The target is the [ribosomal protein bS18]-alanine N-acetyltransferase from Alphaproteobacteria.

Target sequence: MISVIKKDAFGGLADLHARCFPRGWSSTELAQLAAEPGVIALSAGTPRAAGFILVRVALDEAEVLTLATDPDRRRAGIGRSLLAEALTEARHAGAKTAFLEVSDQNAAAISLYQSAGFVQGGRRRAYYPDGSDALVMEKTLGE

Starting nanobody, numbered sequentially along the chain: EVQLVESGGGLVQAGGSLRLSCVASGITIDNRYMAWYRQPPGNERDWVATILRLGDYYADSVKGRFTVSRDNAKNTLYLQMNSLEPEDTATYYCWDNRHRIWGQGTLVTVSS

The two are predicted to dock like this:
Amino acid sequence: MISVIKKDAFGGLADLHARCFPRGWSSTELAQLAAEPGVIALSAGTPRAAGFILVRVALDEAEVLTLATDPDRRRAGIGRSLLAEALTEARHAGAKTAFLEVSDQNAAAISLYQSAGFVQGGRRRAYYPDGSDALVMEKTLGE
Amino acid sequence: EVQLVESGGGLVQAGGSLRLSCVASGITIDNRYMAWYRQPPGNERDWVATILRLGDYYADSVKGRFTVSRDNAKNTLYLQMNSLEPEDTATYYCWDNRHRIWGQGTLVTVSS
């Protein structure tokens, strides 16, 4: 079940994020992002979240800030479902276009975004701390 | 034109309750990303609560005391404020993210 993130859940989500990314975001950083205008924060799974997504809508653009799924609970389509629901919310919040950055080393995430209709529009060299590049991907949300 | 009009503010003693209303015109509020913000005297506007299709969430300072909701039939967003404290004193604003508009605000004063 996908729902909005409750305030007391960010500690557990920070732990999940750290398991997914070399530089995980703290619970404080996640909570601060969720408090910004236009931010959509959704999680999947109970009692322990199997994944979460943060998307920020500014003007008519949505940026996927992070999408993390529990590595031990992959294959359930959790990432796909989180992305679909977040983009639906983003359209309702006024977004016409979605953007994201993803490590060029993260083949699973790239495949997920491509299957969801994102296309690569650019590349940022050595963007991440481990020296990997960021692919810049975008999708038209319609309407 | 799109308008948001807040009401329901006033003077209340600490521990009391108020319900704020935000009546929308020119849009339907169903499923929309909407929020409440507040601006304490002499300070910047702070986030209070957000409501969207899949649920709602709150700033730490108001968690457990405030509830956001909407009545689609009346095209009205509500903020129920319980256990009010003097630090809740502020002008409260309704926000519609899609049109990036604020209401004119309604003043809440909490006396000790």
């Amino acid at each position: 079940m996908i729902s909005v993130i409750k305030k007391d859940a960010f500690g557990g989500l920070a732990d999940l994020h750290a398991r997914c990314f070399p530089r995980g975001w703290s619970s404080t950083e996640l909570a601060q992002l969720a408090a910004e205008p236009g931010v959509i924060a959704l999680s999947a799974g109970t009692p322990r979240a199997a994944g979460f997504i943060l998307v920020r809508v500014a003007l008519d653009e949505a940026e996927v800030l992070t999408l993390a799924t529990d590595p031990d609970r992959r294959r359930a389509g959790i990432g796909r479902s989180l992305l679909a629901e977040a983009l639906t919310e983003a359209r309702h919040a006024g977004a016409k276009t979605a953007f994201l950055e993803v490590s060029d080393q993260n083949a699973a995430a790239i495949s997920l975004y491509q299957s969801a209709g994102f296309v690569q529009g650019g590349r940022r060299r050595a963007y991440y701390p481990d020296g990997s590049d960021a692919l810049v991907m975008e999708k038209t949300l319609g309407e | 034109e799109v308008q948001l009009v807040e009401s329901g503010g006033g003077l209340v003693q600490a521990g009391g309750s108020l319900r704020l209303s935000c009546v929308a015109s020119g849009i339907t509020i169903d499923n929309r990303y909407m929020a409440w913000y507040r601006q304490p005297p002499g300070n910047e506007r702070d986030w209070v609560a957000t409501i969207l299709r899949l649920g709602d969430y709150y700033a730490d300072s108001v968690k457990g005391r405030f509830t956001v909701s909407r009545d689609n039939a009346k095209n009205t967003l509500y903020l129920q404020m319980n256990s009010l404290e003097p630090e809740d004193t502020a002008t409260y604003y309704c926000w519609d993210n899609r049109h990036r508009i604020w209401g004119q605000g309604t003043l809440v004063t909490v006396s000790s």

All structures and outcomes below are computational predictions, and none has been tested in the laboratory.

Trial 1 introduces L54N into CDR2 of the starting design, the initial template, and predicted affinity falls. L54 lies against target L42 and E89, and its backbone hydrogen-bonds to E89. The variant has no reliably placed complex, so its contacts cannot be read. Asparagine is similar in size but polar, which probably makes it a poor partner for the hydrophobic L42. The template is unchanged.

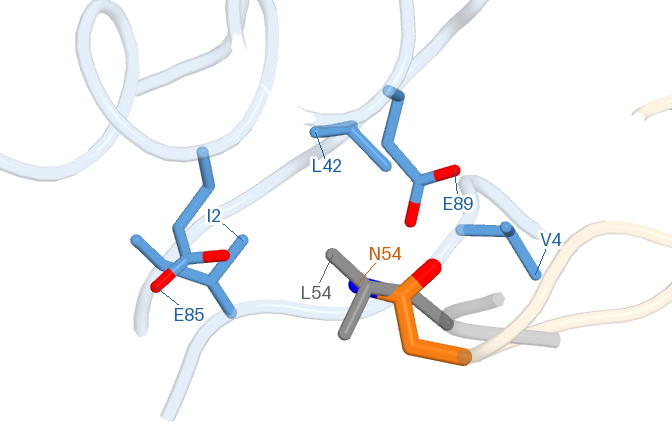
L54N near target L42 and E89, with the variant overlaid on the template's pose (old side chain gray, new side chain orange, target residues blue). Dashes in these pictures mark polar contacts in a single prediction; the text goes by what most predictions agree on, which may be fewer bonds.

Trial 2 combines R32K in CDR1 with N97M in CDR3. The variant is predicted to bind more weakly and is discarded. R32 only grazes target H92, whereas N97 hydrogen-bonds to the backbone of target A93. Lysine preserves the charge, but methionine cannot replace the amide's bond. That loss is a plausible cause, although the docking is uncertain and the substitutions are not separated.

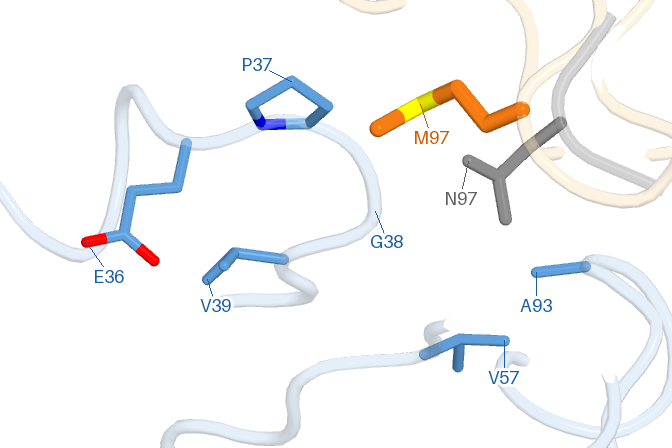
N97M near target G38 and A93, with the variant superposed on the template's pose.

In trial 3, Y33L in CDR1 accompanies L54I in CDR2, and the pair lowers predicted affinity. Y33 rests against target G38, V39, I40 and A93 and hydrogen-bonds to the backbone of G38 and V39. Leucine lacks both its reach and its hydroxyl, while isoleucine presents a different shape to target L42. Either could explain the poorly defined complex, and neither is retained.

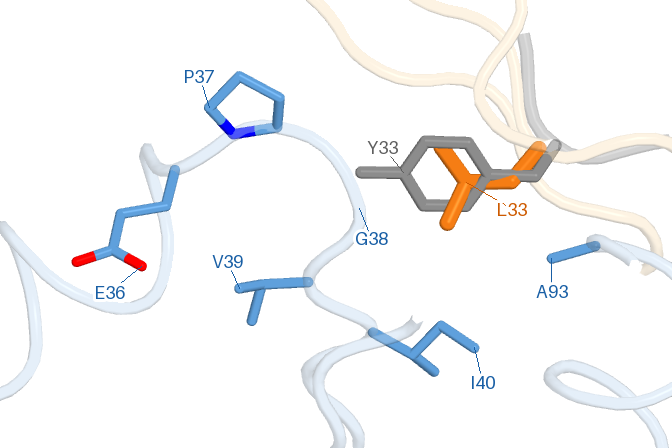
Y33L beside target G38, V39, I40 and A93.

Trial 4 pairs Y58F in CDR2 with N97V in CDR3. Predicted affinity falls, so the template stands. Y58 makes only marginal contact with target K7, and phenylalanine keeps its ring. Valine removes the amide available to the backbone of target A93, making it the likelier liability, though no dependable structure confirms this.

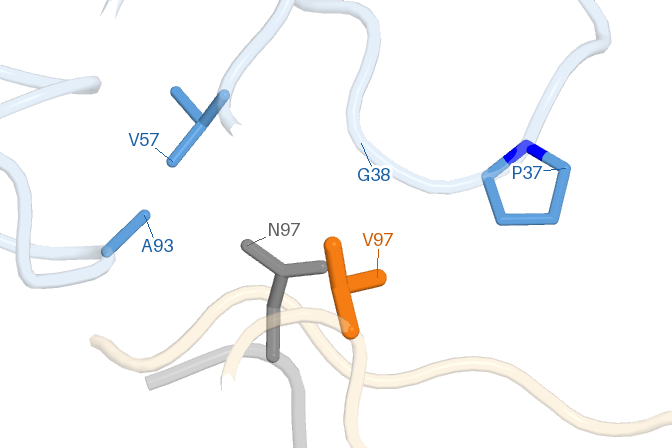
N97V with target P37, G38, V57 and A93.

With L52T in CDR2, the trial 5 variant is predicted to bind more weakly and is set aside. L52 sits against V4 on a target strand and E89 on a target helix. The variant's placement is unresolved, but the smaller, more polar threonine presumably covers this patch less well.

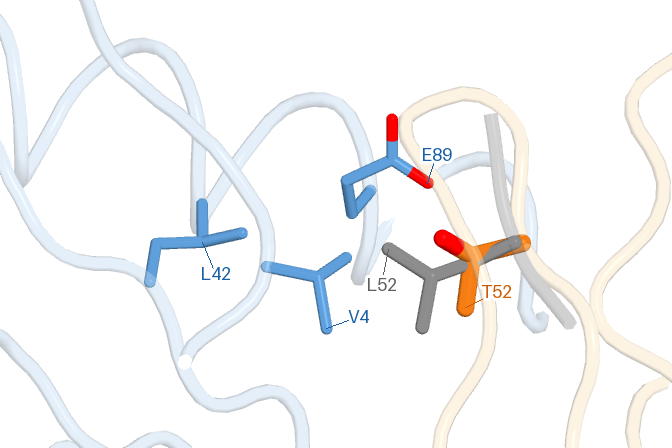
L52T near target V4, L42 and E89.

Trial 6 makes Y33D in CDR1 and Y57F in CDR2, and predicted affinity again falls. Both tyrosines hydrogen-bond to the backbone of target V39, and Y57 also contacts target V4. Phenylalanine has no hydroxyl, and aspartate brings a short, charged side chain to a largely nonpolar surface. With the complex ill defined, the loss cannot be assigned to either, and both are dropped.

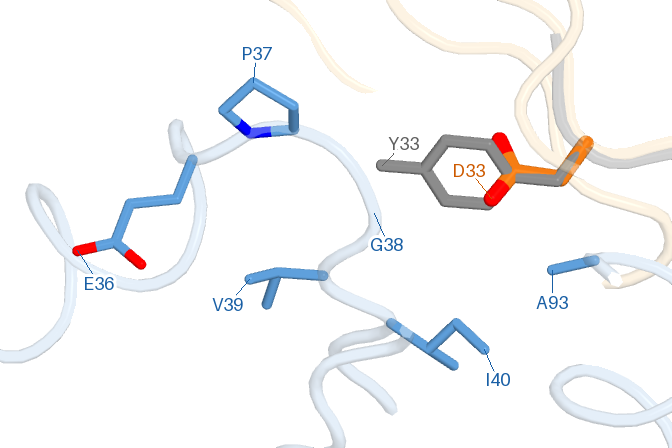
Y33D near target G38, V39 and I40, with the variant laid over the template's pose.

Y33S and N97M, combined in trial 7, yield a design predicted to bind more weakly, which is not kept. Serine has a hydroxyl but is probably too short to reach the target's G38–V39 backbone or cover I40. Methionine again removes the amide that bonds to target A93. The variant has no settled orientation, and the two effects remain confounded.

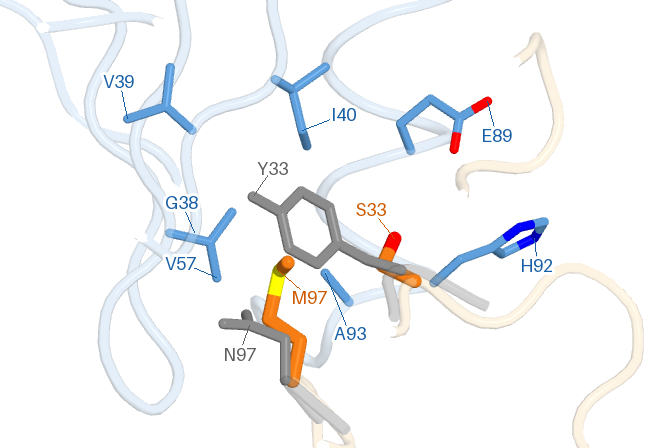
Y33S and N97M with target G38, V39, I40 and A93.

Trial 8 tests R98N in CDR3, and predicted affinity is essentially unchanged. The hydrogen bond from R98 to the backbone of target R91 disappears. N98 keeps the backbone-to-backbone bond with target A93 and still lies against A93 and G94. The main chain therefore seems to matter more here than the long, charged side chain. The template keeps R98.

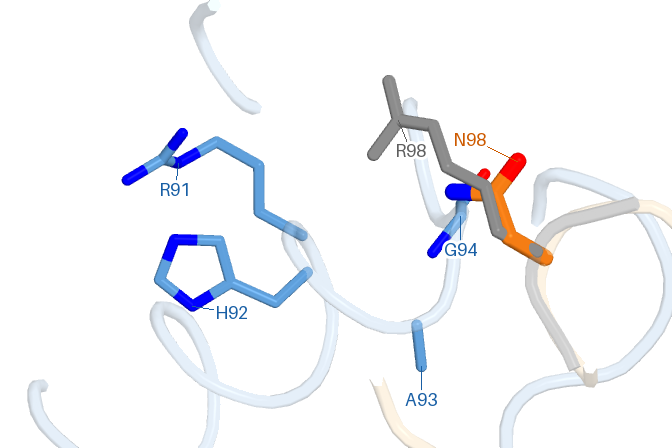
R98N beside target R91, A93 and G94.

Trial 9, Y58W in CDR2, also leaves predicted affinity about level. The faint contact between Y58 and target K7 is lost, and the larger tryptophan finds no consistent partner. Binder D60, in the framework, gains a salt bridge to K7 without a net benefit. Position 58 appears peripheral, and the substitution is not carried forward.

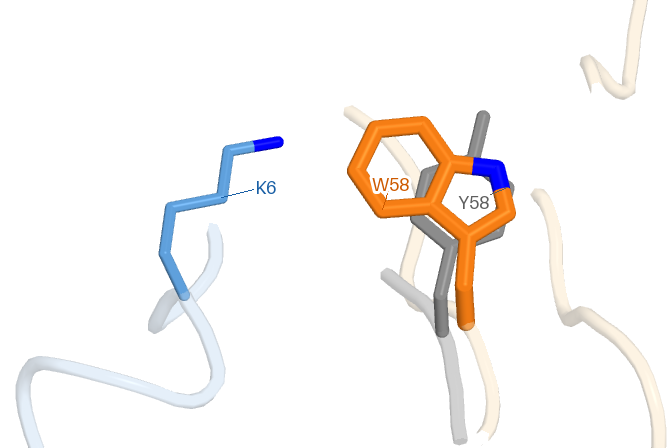
Y58W with target K6.

In trial 10, Y33N is made alone, and the variant is predicted to bind more weakly. Its position on the target is uncertain. Asparagine can form hydrogen bonds, but it is shorter than tyrosine and has no ring to lay against target I40 and A93. This isolated substitution suggests that polarity alone is insufficient at position 33, and Y33 stays.

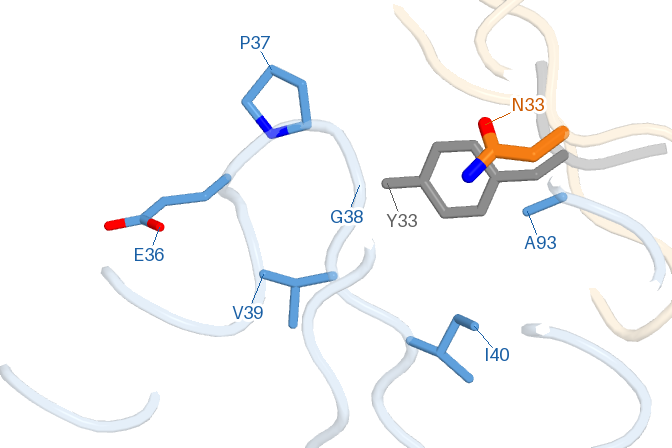
Y33N near target G38, V39, I40 and A93.

Trial 11 joins R32Y in CDR1 with N97T in CDR3. Predicted affinity falls, and the template is retained. Tyrosine puts a bulky ring where R32 brushes target H92, and threonine, although polar, may not reach the backbone of target A93 as N97 does. No trustworthy complex emerges to distinguish these explanations.

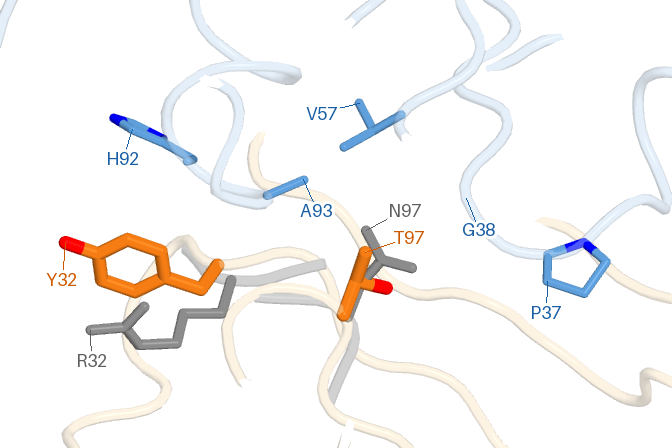
N97T and R32Y with target G38, H92 and A93.

The G55L variant of trial 12 is predicted to bind more weakly and is not adopted. G55, in CDR2, makes only slight contact with target V4. Leucine might crowd that strand, or the binder's loop might need a backbone conformation that glycine accommodates more easily. The variant docks too uncertainly to decide.

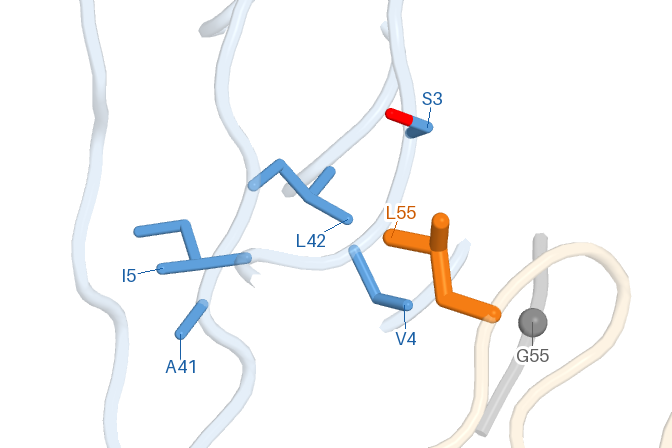
G55L near target S3, V4 and I5, with the variant superposed on the template's pose.

Trial 13 introduces Y57K in CDR2, and predicted affinity rises sharply. Y57 contacts target V4 and hydrogen-bonds to the backbone of V39. K57 gives up V4, lies along target P37 and hydrogen-bonds to the backbone of A34, E36 and V39, where a target helix ends and runs through a loop into a strand. Backbone carbonyls are often exposed at a helix end, and lysine's flexible chain and positive amino group are well suited to reach them, which probably explains the gain.

The surrounding contacts adjust. Binder Y33 loses its interactions with target G38 and its bond to V39, bonding instead to the backbone of P37. Framework W47 now meets P37, and the backbone of binder N31 bonds to target H92. This variant becomes the template.

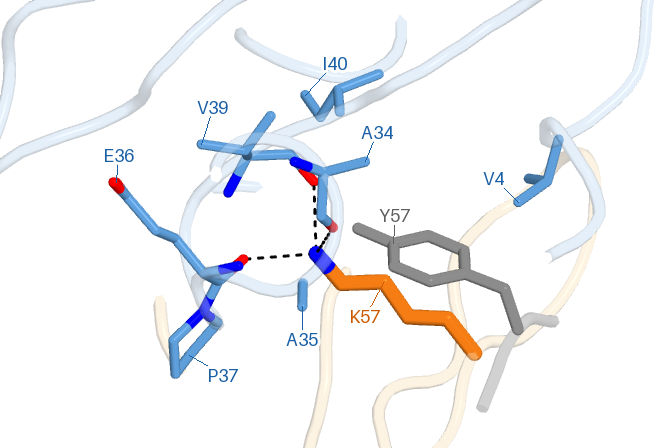
Y57K with target A34, E36, P37 and V39.

Trial 14 combines Y33L with the reversion K57Y. The variant is predicted to bind far more weakly, and the template keeps Y33 and K57. The reversion removes the amino group that bonds to target A34, E36 and V39, while leucine removes the hydroxyl available to P37. The sequence amounts to the starting design with Y33L alone, yet it lacks that design's defined interface, suggesting that leucine is a poor replacement in its own right.

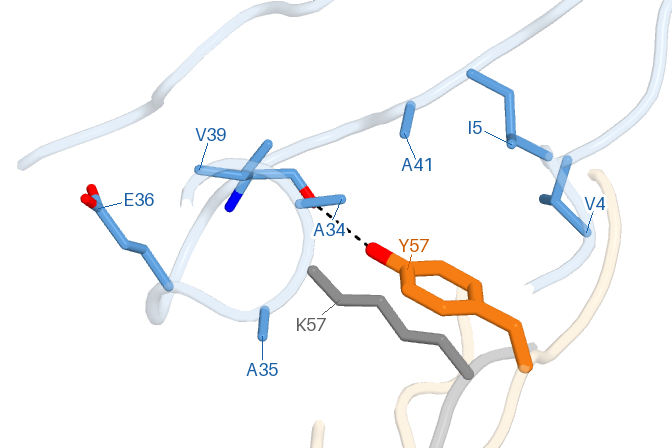
K57Y near target V4, A34, E36 and V39.

In trial 15, R53L in CDR2 causes a large fall in predicted affinity. R53 forms salt bridges with target E85 and E89, a helical turn apart, hydrogen-bonds to the backbone of E85 and lies against T88 and E89. The variant cannot be placed reliably. Leucine offers nothing to the carboxylates, so the lost charge pairing is the likely cause. R53 is retained.

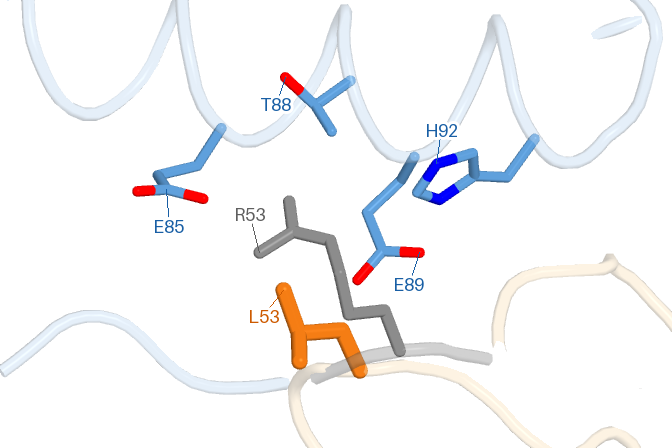
R53L beside target E85, T88 and E89, with the variant overlaid on the template's pose.

Trial 16 makes D56T in CDR2 and R98A in CDR3, and the design is predicted to bind more tightly. D56 forms a salt bridge with target K6, whereas T56 merely skims V4. R98 in this template bonds to the backbone of target R91, contacts G94 and forms a salt bridge with E143; A98 has only a backbone-to-backbone bond with A93. The bond from binder N31 to target H92 also disappears.

These mostly lost contacts do not explain the gain, and neither substitution can be credited alone. The dispensability of R98 does agree with trial 8. Both substitutions enter the template.

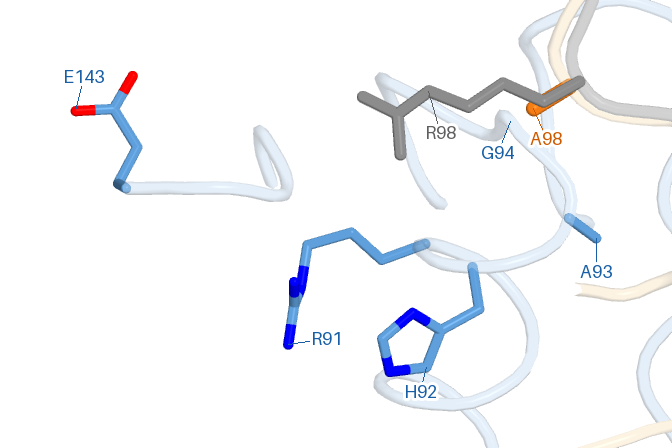
R98A with target R91, A93, G94 and E143.

With L52I in CDR2, predicted affinity rises in trial 17, and the substitution is kept. I52 contacts the same target residues as L52, V4 and E89. Elsewhere, the backbone of binder N31 regains its bond to target H92, and framework K63 contacts target K7. Isoleucine branches near the backbone, as the threonine of trial 5 does, but keeps leucine's size and hydrophobicity. It may fit the patch more closely, although the unchanged partners leave this unproven.

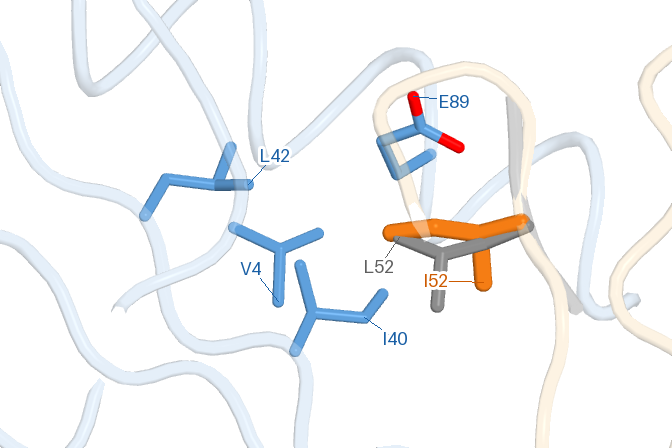
L52I among target V4, I40, L42 and E89.

The best design overall carries L52I, D56T, Y57K and R98A. It is predicted to bind far more tightly than the starting design, and its interface is modelled with confidence.

Final sequence: EVQLVESGGGLVQAGGSLRLSCVASGITIDNRYMAWYRQPPGNERDWVATIIRLGTKYADSVKGRFTVSRDNAKNTLYLQMNSLEPEDTATYYCWDNAHRIWGQGTLVTVSS

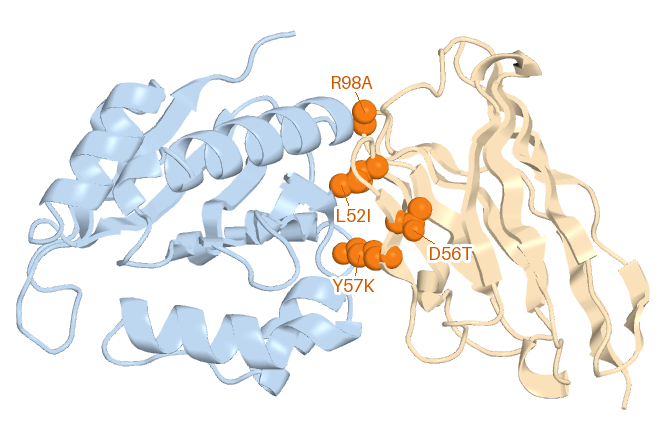
The final complex, with the target pale blue, the binder pale orange and side chains that differ from the start as orange spheres.

Against this target, the predictions favor a CDR2 that places positive charges on either side of a hydrophobic patch. Lysine at binder position 57 engages the backbone of target A34, E36 and V39, and arginine at 53 pairs with target E85 and E89. Between these sites, target V4, L42 and the side chain of E89 suit medium-sized aliphatic residues, with isoleucine at 52 and leucine at 54. Glycine is preferred to leucine at 55.

The predictions also favor tyrosine at binder position 33, which in the final design covers target G38 and A93 and bonds to the backbone of G38. N97 is worth preserving for its bond to the A93 backbone, although it is only ever replaced alongside another substitution. Supporting contacts, not probed by substitution, come from binder N31 with target H92, W47 with P37, D60 and K63 with K7, and R100 with L59.

Positions 56, 58 and 98 appear more permissive, and the salt bridges made by D56 and R98 can be given up together. The changes to avoid, according to the predictions, are removing the positive charge at 53 or 57, introducing small polar residues at 52 or 54, adding bulk at 55, and shortening the aromatic side chain at 33.